One helix of the target brings an arginine into the binding site, with a second arginine one helical turn further along. In the starting design, two acidic residues of the binder sit against the first of them. The target is uL13, a protein of the large ribosomal subunit, from Picrophilus torridus; the chain used here may be a single domain of it.

Target sequence: MIYIDASNHIYGRLSSYVAKKLLNGESITIVNASKVVITGRKEFIIDKFNNLRNTGSIRKGPYYPKTADRILKRSIGDMLPKKKTHGMEALKRCMVYANVPKSLENKNFERIESAMNKKVTGFITLGEISKILGETYE

The binder is a 91-residue helical minibinder.

Starting design: GDEEKEEMREVLEERMSLVKDVLKIIAEDEDKFKATPEQKKELKELQEELKWIQDEYKKNYKSKKKLKELMKYMRKLFKKFLDFIMDIKKN

Here is the predicted structure of the unmutated complex.
Amino acid sequence: MIYIDASNHIYGRLSSYVAKKLLNGESITIVNASKVVITGRKEFIIDKFNNLRNTGSIRKGPYYPKTADRILKRSIGDMLPKKKTHGMEALKRCMVYANVPKSLENKNFERIESAMNKKVTGFITLGEISKILGETYE
Amino acid sequence: GDEEKEEMREVLEERMSLVKDVLKIIAEDEDKFKATPEQKKELKELQEELKWIQDEYKKNYKSKKKLKELMKYMRKLFKKFLDFIMDIKKN
């Protein structure tokens, strides 16, 4: 079992790494999927989105963006051979959590250096997308 | 150079994948989002525009000129995508 803390990992690179490991027979648990990043430049940020980040319409307490884990798991699954039992069974060995569940708080989580975001530029996280969708969804 | 092309490919592939995945989730849960007819039309238009970008990418990923053009289209699509998800709210 491989335990990955997905914080500050690049969406596509992490998904590709995980898919490869699953195809090799590994079982993977991913936490902090809400902190996975989409790299980008400031021209992707519209004024309305910045207002949501910066204004006082902020919920107190922990936010559990269920959509963030669905987004990441779908990305991993799309990189697996869908027509083969091997691909479908590989995805079943992958568990994705938006945050860190209490049952996993004392696990030793790995970070995947090749998938880490090293840029300081403006970007968006899966958690931010999920928060928008969660407020609409729930 | 070759590094610039590879960087553009990575950005394009990541953005295409993200937009596809999120729009699919919204489409699967369309009733829960209570989308207006205009929002349902916009969802379809975003998916069609994404499909066009994906198809052009498959044909042209080796061309620096075409990658630069696709980057411009993807930036526009991504802005439309963010605006769309911010407007599609639960009633």

That arginine is the target's R70, and the acids are the binder's E28 and D29; the second arginine is R74. Helix 1 of the binder supplies most of the interface. Along it, L18 and V22 lie on nonpolar residues including I129, and I25 lies on T67, R70 and I71. Helix 3 adds contacts around the target's F44, K48, I132 and L133. Everything below, structures and outcomes alike, is a prediction model's reading of the interface, not a laboratory measurement. Each variant was compared with the best design up to that point, called the baseline.

## M71E

M71E, on the binder's helix 3, was tried; binding to the target rose, per the model. The variant became the new baseline.

Neither M71 nor E71 had a steady contact with the target, so the contacts don't explain the gain directly. The differences lay elsewhere on the binder: E14 gained a hydrogen bond to the backbone of the target's G12 and D21 settled against S75, while V22 lost I129, and F33 and K89 both lost T136.

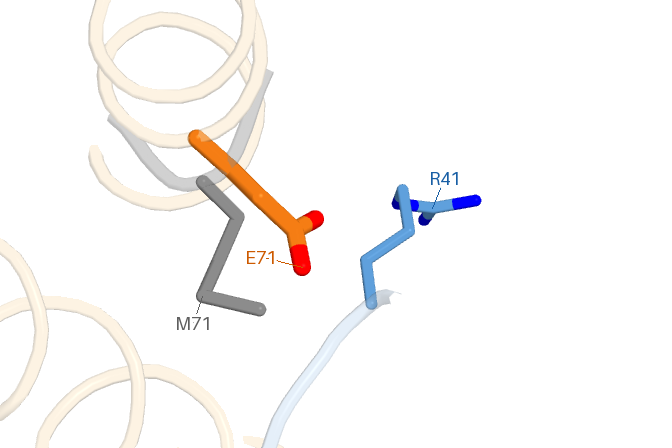
Close-up of M71E, with the old side chain in gray, the new one in orange and the target's R41 in blue. Only one of the repeated predictions is pictured each time, with dashes for its possible hydrogen bonds; the discussion ignores those that don't recur across predictions.

## I85L

Probably, I85L left the binder holding the target just as tightly as before. The baseline stayed as it was.

Residue 85 is on helix 3, where isoleucine lay against the target's I132 and L133. Leucine kept L133 but lost I132, and E14, over on helix 1, picked up a hydrogen bond to the backbone of T39. The two side chains are equally greasy and about the same size, which may be why the swap cost so little.

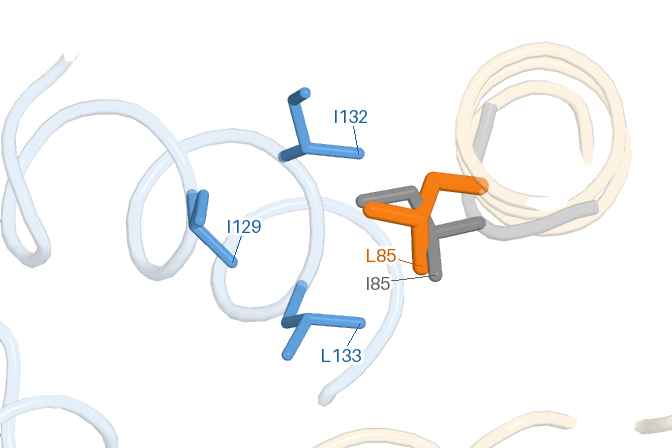
Close-up of I85L, with the target's I129, I132 and L133.

## E14D/K24E/M86K

The likely effect of E14D/K24E/M86K was that binding got much stronger. All three changes were carried into the new baseline.

On helix 1, E14 had bonded to the backbone of the target's Y11 and G12; the shorter D14 kept only the bond to G12. K24 had sat close to R74, positive against positive, and E24 formed a salt bridge there instead, though it also came near the acidic D78. On helix 3, M86 had packed against L52 and I132, while K86 made only a faint contact with I132. The charge reversal at 24 is the most readable improvement, but the three changes came together and none can be credited alone.

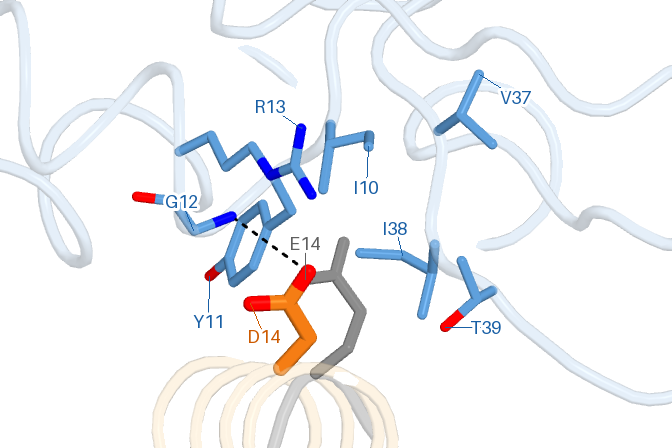
Close-up of E14D, with the target's I10, Y11, G12, R13, V37, I38 and T39.

## D14A/R75I/F78H

D14A/R75I/F78H seemed to diminish affinity severely, by the model's estimate. The baseline was kept.

The model could no longer place this binder with confidence, so there are no new contacts to read. In the baseline, D14 on helix 1 bonded to the backbone of G12. On helix 3, R75 lay against R41 despite the matching charge, and F78 made slight contact with I124. Alanine cannot make the side-chain hydrogen bond that aspartate did, which may have contributed, but the other two changes could equally be to blame.

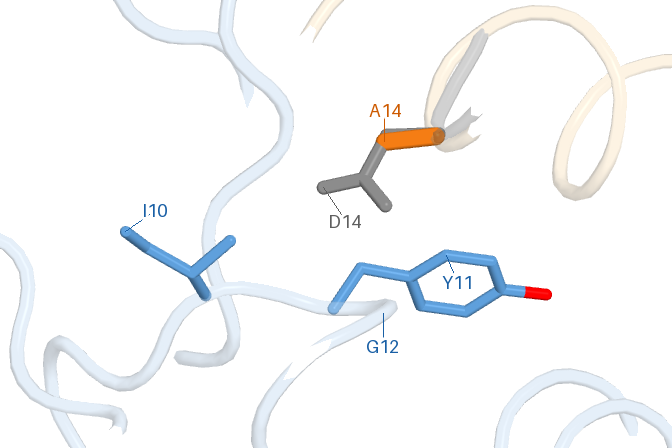
Close-up of D14A, the variant laid onto the earlier design's pose, with the target's I10, Y11 and G12.

## L18F/F33I

After L18F/F33I, the binder was predicted to bind more loosely. Neither change was kept.

Both positions are on helix 1. F18 held on to all of L18's partners, Y11, I38 and I129, and added L126. F33 had packed on Y137, whereas I33 lost that contact and only brushed P62. The loss of an aromatic ring at 33 is the more visible cost, though the pairing leaves the cause open.

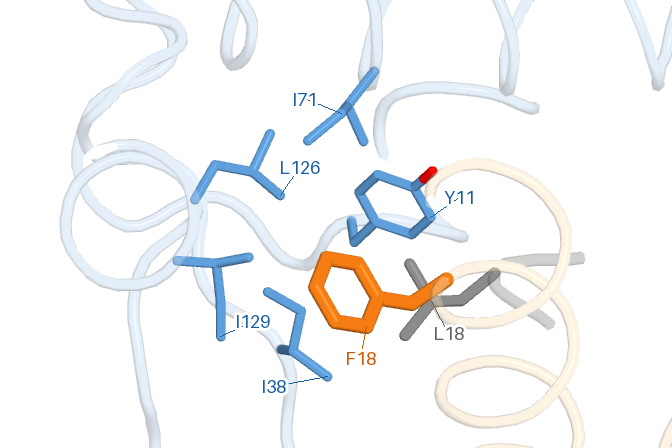
Close-up of L18F, with the target's Y11, I38, I71, L126 and I129.

## R75Q/K89L

R75Q/K89L was tried; binding to the target dropped sharply, per the model. The baseline was unchanged.

Both residues are on helix 3. Q75 removed a positive charge from beside R41, but made only slight contact with E43 and I45. L89 exchanged K89's packing on T136 for packing on L133, and its backbone formed a hydrogen bond to R59. Nothing in these contacts accounts for so large a fall.

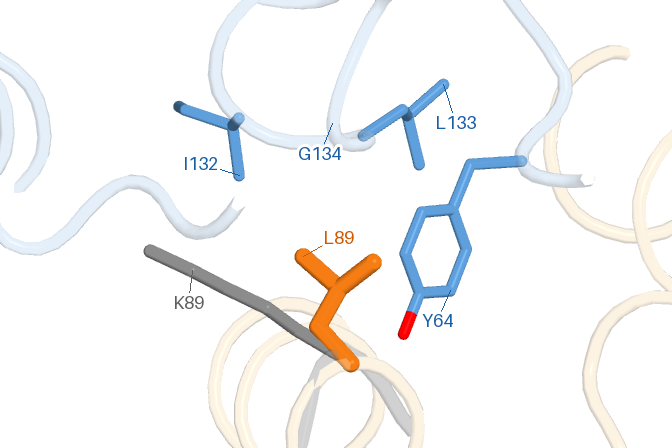
Close-up of K89L, the old binder laid onto the new pose, with the target's Y64, I132, L133 and G134.

## D29F/F33L/I85L

Probably, D29F/F33L/I85L left the binder holding the target less tightly. None of the three was carried forward.

D29, on helix 1, had formed a salt bridge with R70; F29 packed on Y137 instead. That had been F33's partner, and L33 moved to T136. On helix 3, L85 kept I132 but lost L133. Giving up a negative charge opposite R70 is a plausible cost. I85L had made little difference alone, so the other two changes are likelier sources of the loss, but they can't be told apart.

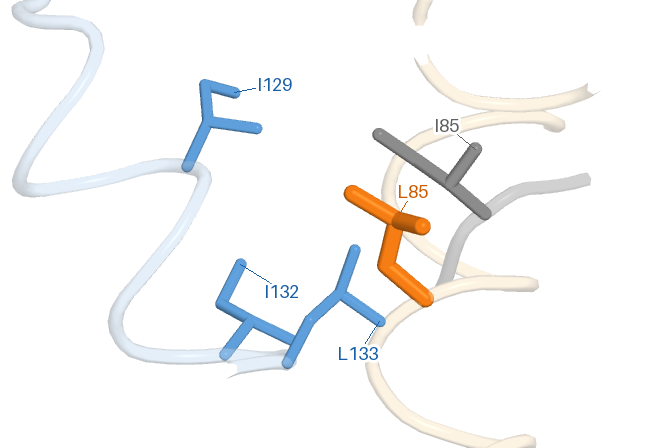
Close-up of I85L, with the target's I129, I132 and L133.

## F33Y

The likely effect of F33Y was that binding got neither stronger nor weaker. The baseline stayed in place.

On helix 1, F33 had packed on Y137, while Y33 made only light contact with L133. R15 also lost its hydrogen bond to the backbone of T39. Tyrosine preserves the aromatic ring, which may be why the position tolerated it.

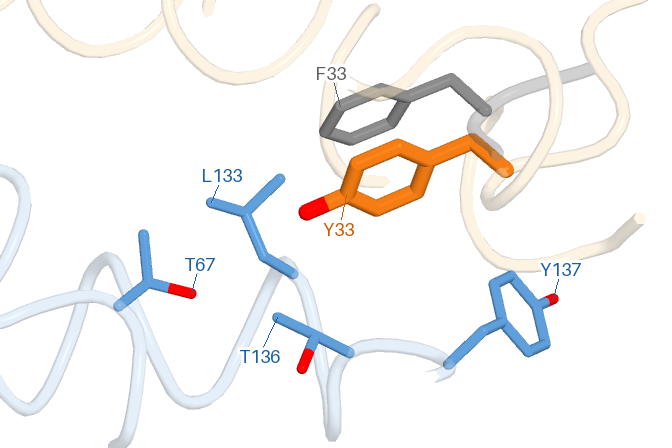
Close-up of F33Y, with the target's T67, L133, T136 and Y137.

## I25F/K34R

I25F/K34R seemed to diminish affinity strongly, as modelled. The baseline was kept.

I25 sits mid-helix 1, against R70, I71 and R74. F25 kept R70 and gained T67, but lost I71 and R74. K34, in the loop after the helix, had no steady target contact before or after. New hydrogen bonds from D14 to the backbone of T39 and from D21 to S75 did not make up the difference. The bulkier ring may simply have suited this spot less well.

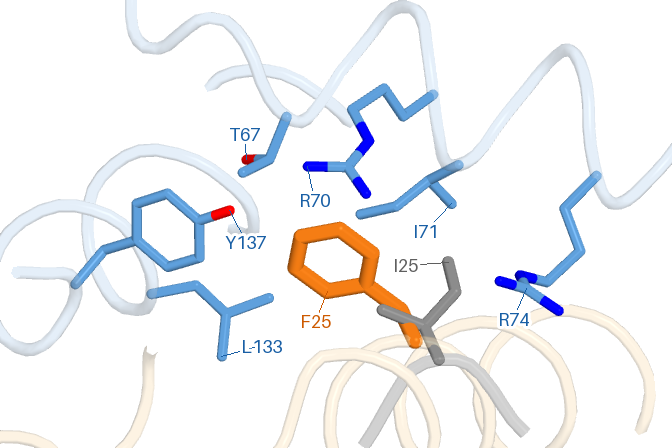
Close-up of I25F, with the target's T67, R70, I71, R74, L133 and Y137.

## I25D

After I25D, the binder was predicted to bind far more loosely. The isoleucine stayed.

This was a single change, so the loss belongs to it. The model lost confidence in the binder's placement altogether. With R70 and R74 both nearby, an acid might look attractive here, but aspartate is smaller and charged, and probably could not replace the nonpolar packing I25 gave, including that on I71.

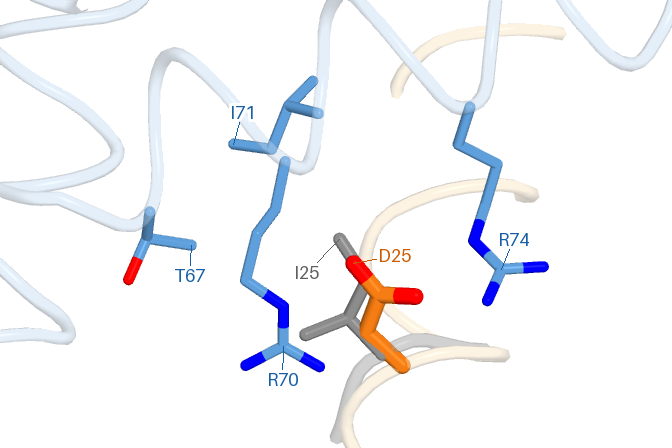
Close-up of I25D, the variant laid onto the earlier design's pose, with the target's T67, R70, I71 and R74.

## R15K/I25R

R15K/I25R was tried; binding to the target dropped steeply, per the model. The baseline was unchanged.

Again no reliable placement emerged. R15, on helix 1, had bonded to the backbone of T39, and lysine kept its charge. I25R put a positive charge where the baseline packed against R70 and R74, so repulsion is a reasonable suspicion, though R15K may have added to the loss.

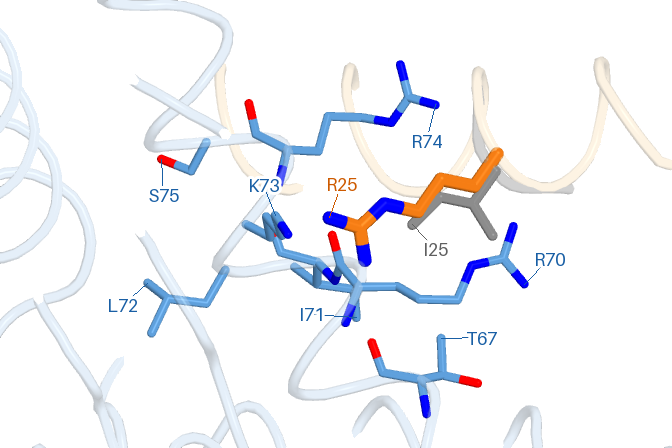
Close-up of I25R, the variant laid onto the earlier design's pose, with the target's T67, R70, I71, L72, K73, R74 and S75.

## D14Y/I25E

Probably, D14Y/I25E left the binder holding the target far less tightly. Neither change was adopted.

The model gave no trustworthy position for either new side chain. D14 had bonded to the backbone of G12, and I25 had packed on R70, I71 and R74. Glutamate, like aspartate, is charged where the baseline had a nonpolar side chain, which probably hurt; how much D14Y added is unknown.

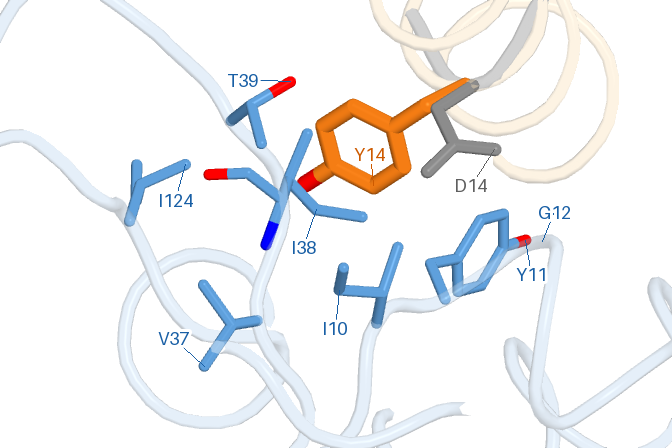
Close-up of D14Y, the variant laid onto the earlier design's pose, with the target's I10, Y11, G12, V37, I38, T39 and I124.

## K40I/K89R

The likely effect of K40I/K89R was that binding got stronger. Both changes entered the new baseline.

Residue 40, on helix 2, had no steady target contact with either side chain. On helix 3, K89 had packed on T136, while R89 packed on I132 and L133. Arginine keeps the positive charge and is larger, which may have helped it cover that nonpolar pair. The whole binder also shifted on the target, so the gain can't be pinned to either change.

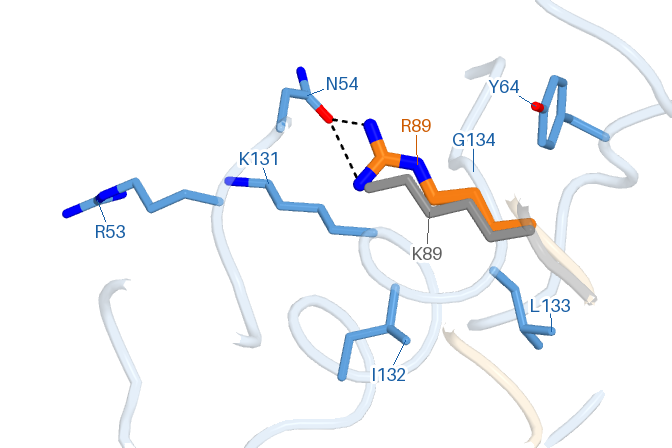
Close-up of K89R, the old binder laid onto the new pose, with the target's R53, N54, Y64, K131, I132, L133 and G134.

## D21F/V22T

D21F/V22T seemed to enhance affinity, in the model's view. Both changes became part of the baseline.

These neighbors are on helix 1. D21 had bonded to Y11 and packed on R74, but sat near D78, acid against acid. F21 packed on R74, S75 and D78, and S17 took up the hydrogen bond to Y11. V22 had packed on I71; T22 only grazed I71, I129 and L133, while L18 gained I71 and lost Y11. Relief of the repulsion at D78 may have helped, but the two changes weren't separated.

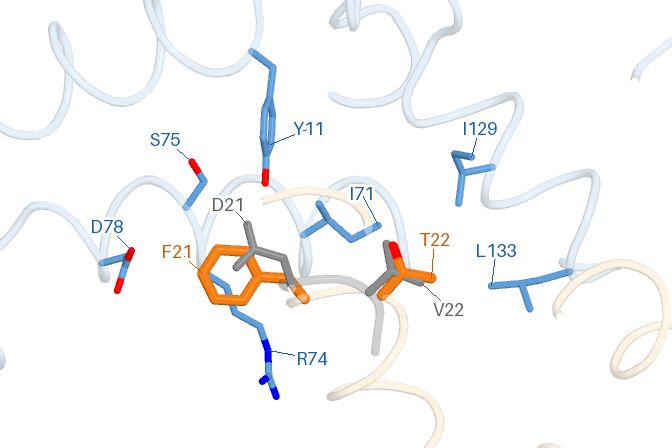
Close-up of D21F and V22T, with the target's Y11, I71, R74, S75, D78, I129 and L133.

## L18V/Y73L

After L18V/Y73L, the binder likely bound as before. The baseline did not move.

On helix 1, V18 kept I38, lost I71 and I129, and gained Y11 and L126. Residue 73, on helix 3, had no steady target contact either way. Valine is smaller than leucine but still nonpolar, which may be enough here.

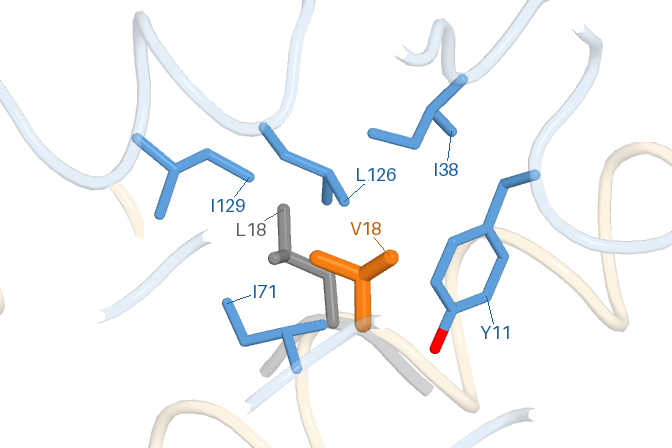
Close-up of L18V, with the target's Y11, I38, I71, L126 and I129.

## E10Y/I25T/F78M

E10Y/I25T/F78M was tried; binding to the target dropped drastically, per the model. The baseline stood.

The binder's placement was no longer confident. E10, on helix 1, had formed a salt bridge with R13, which tyrosine cannot replace; I25 had packed on R70, I71 and R74; and F78, on helix 3, had packed on F44. Loss of the charge pair at R13 may have contributed, but the three effects can't be separated.

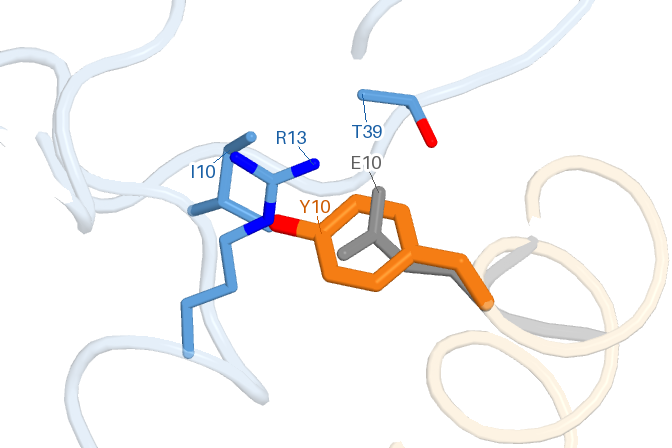
Close-up of E10Y, the variant laid onto the earlier design's pose, with the target's I10, R13 and T39.

## The best design

The best design overall was the D21F/V22T variant, which also carried M71E, E14D, K24E, M86K, K40I and K89R. Its binding was predicted to be far stronger than the starting design's, with a confidently modelled interface.

Final design: GDEEKEEMREVLEDRMSLVKFTLEIIAEDEDKFKATPEQIKELKELQEELKWIQDEYKKNYKSKKKLKELEKYMRKLFKKFLDFIKDIRKN

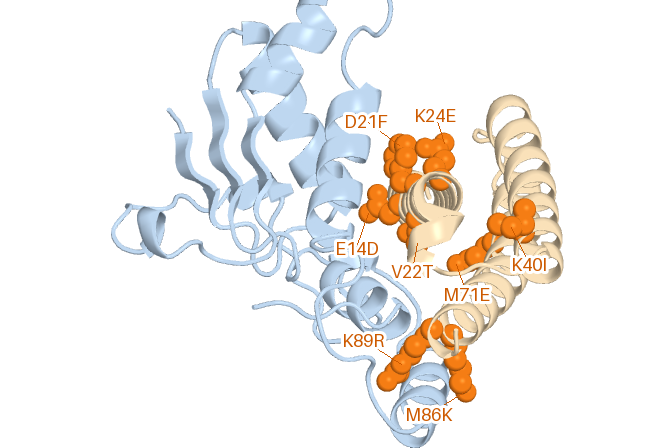
The whole final complex, with the target in pale blue, the binder in pale orange and the side chains that differ from the start as orange spheres.

## What this target wants from a binder

The predictions favor a helix that presents a nonpolar strip flanked by acids. Position 25 was the strictest: beside I71, between R70 and R74, it called for isoleucine. Aspartate failed there alone, and phenylalanine, arginine, glutamate and threonine all failed in combinations. Position 18 wanted a nonpolar side chain and had some latitude, since valine was tolerated. Position 33 appeared to prefer an aromatic one: tyrosine held even, while isoleucine and leucine appeared only in weaker combinations. At 85, leucine served about as well as isoleucine.

The target's arginines favored acids: E10 at R13, E24 and E28 at R74, D29 at R70. Near D78 the reverse seemed to hold, with phenylalanine at 21 appearing in a better combination than aspartate. D14, bonded to the backbone of G12, was best left alone, as alanine and tyrosine there came only with heavy losses. On helix 3, keeping F78 against F44 and arginine at 89 over I132 and L133 looked sensible, though neither was tested alone.

The things to avoid are a charge at 25, probably a lysine facing R74, and the assumption that removing a like-charge contact always helps: R75 sat near R41, yet both combinations that replaced it were predicted to bind far worse.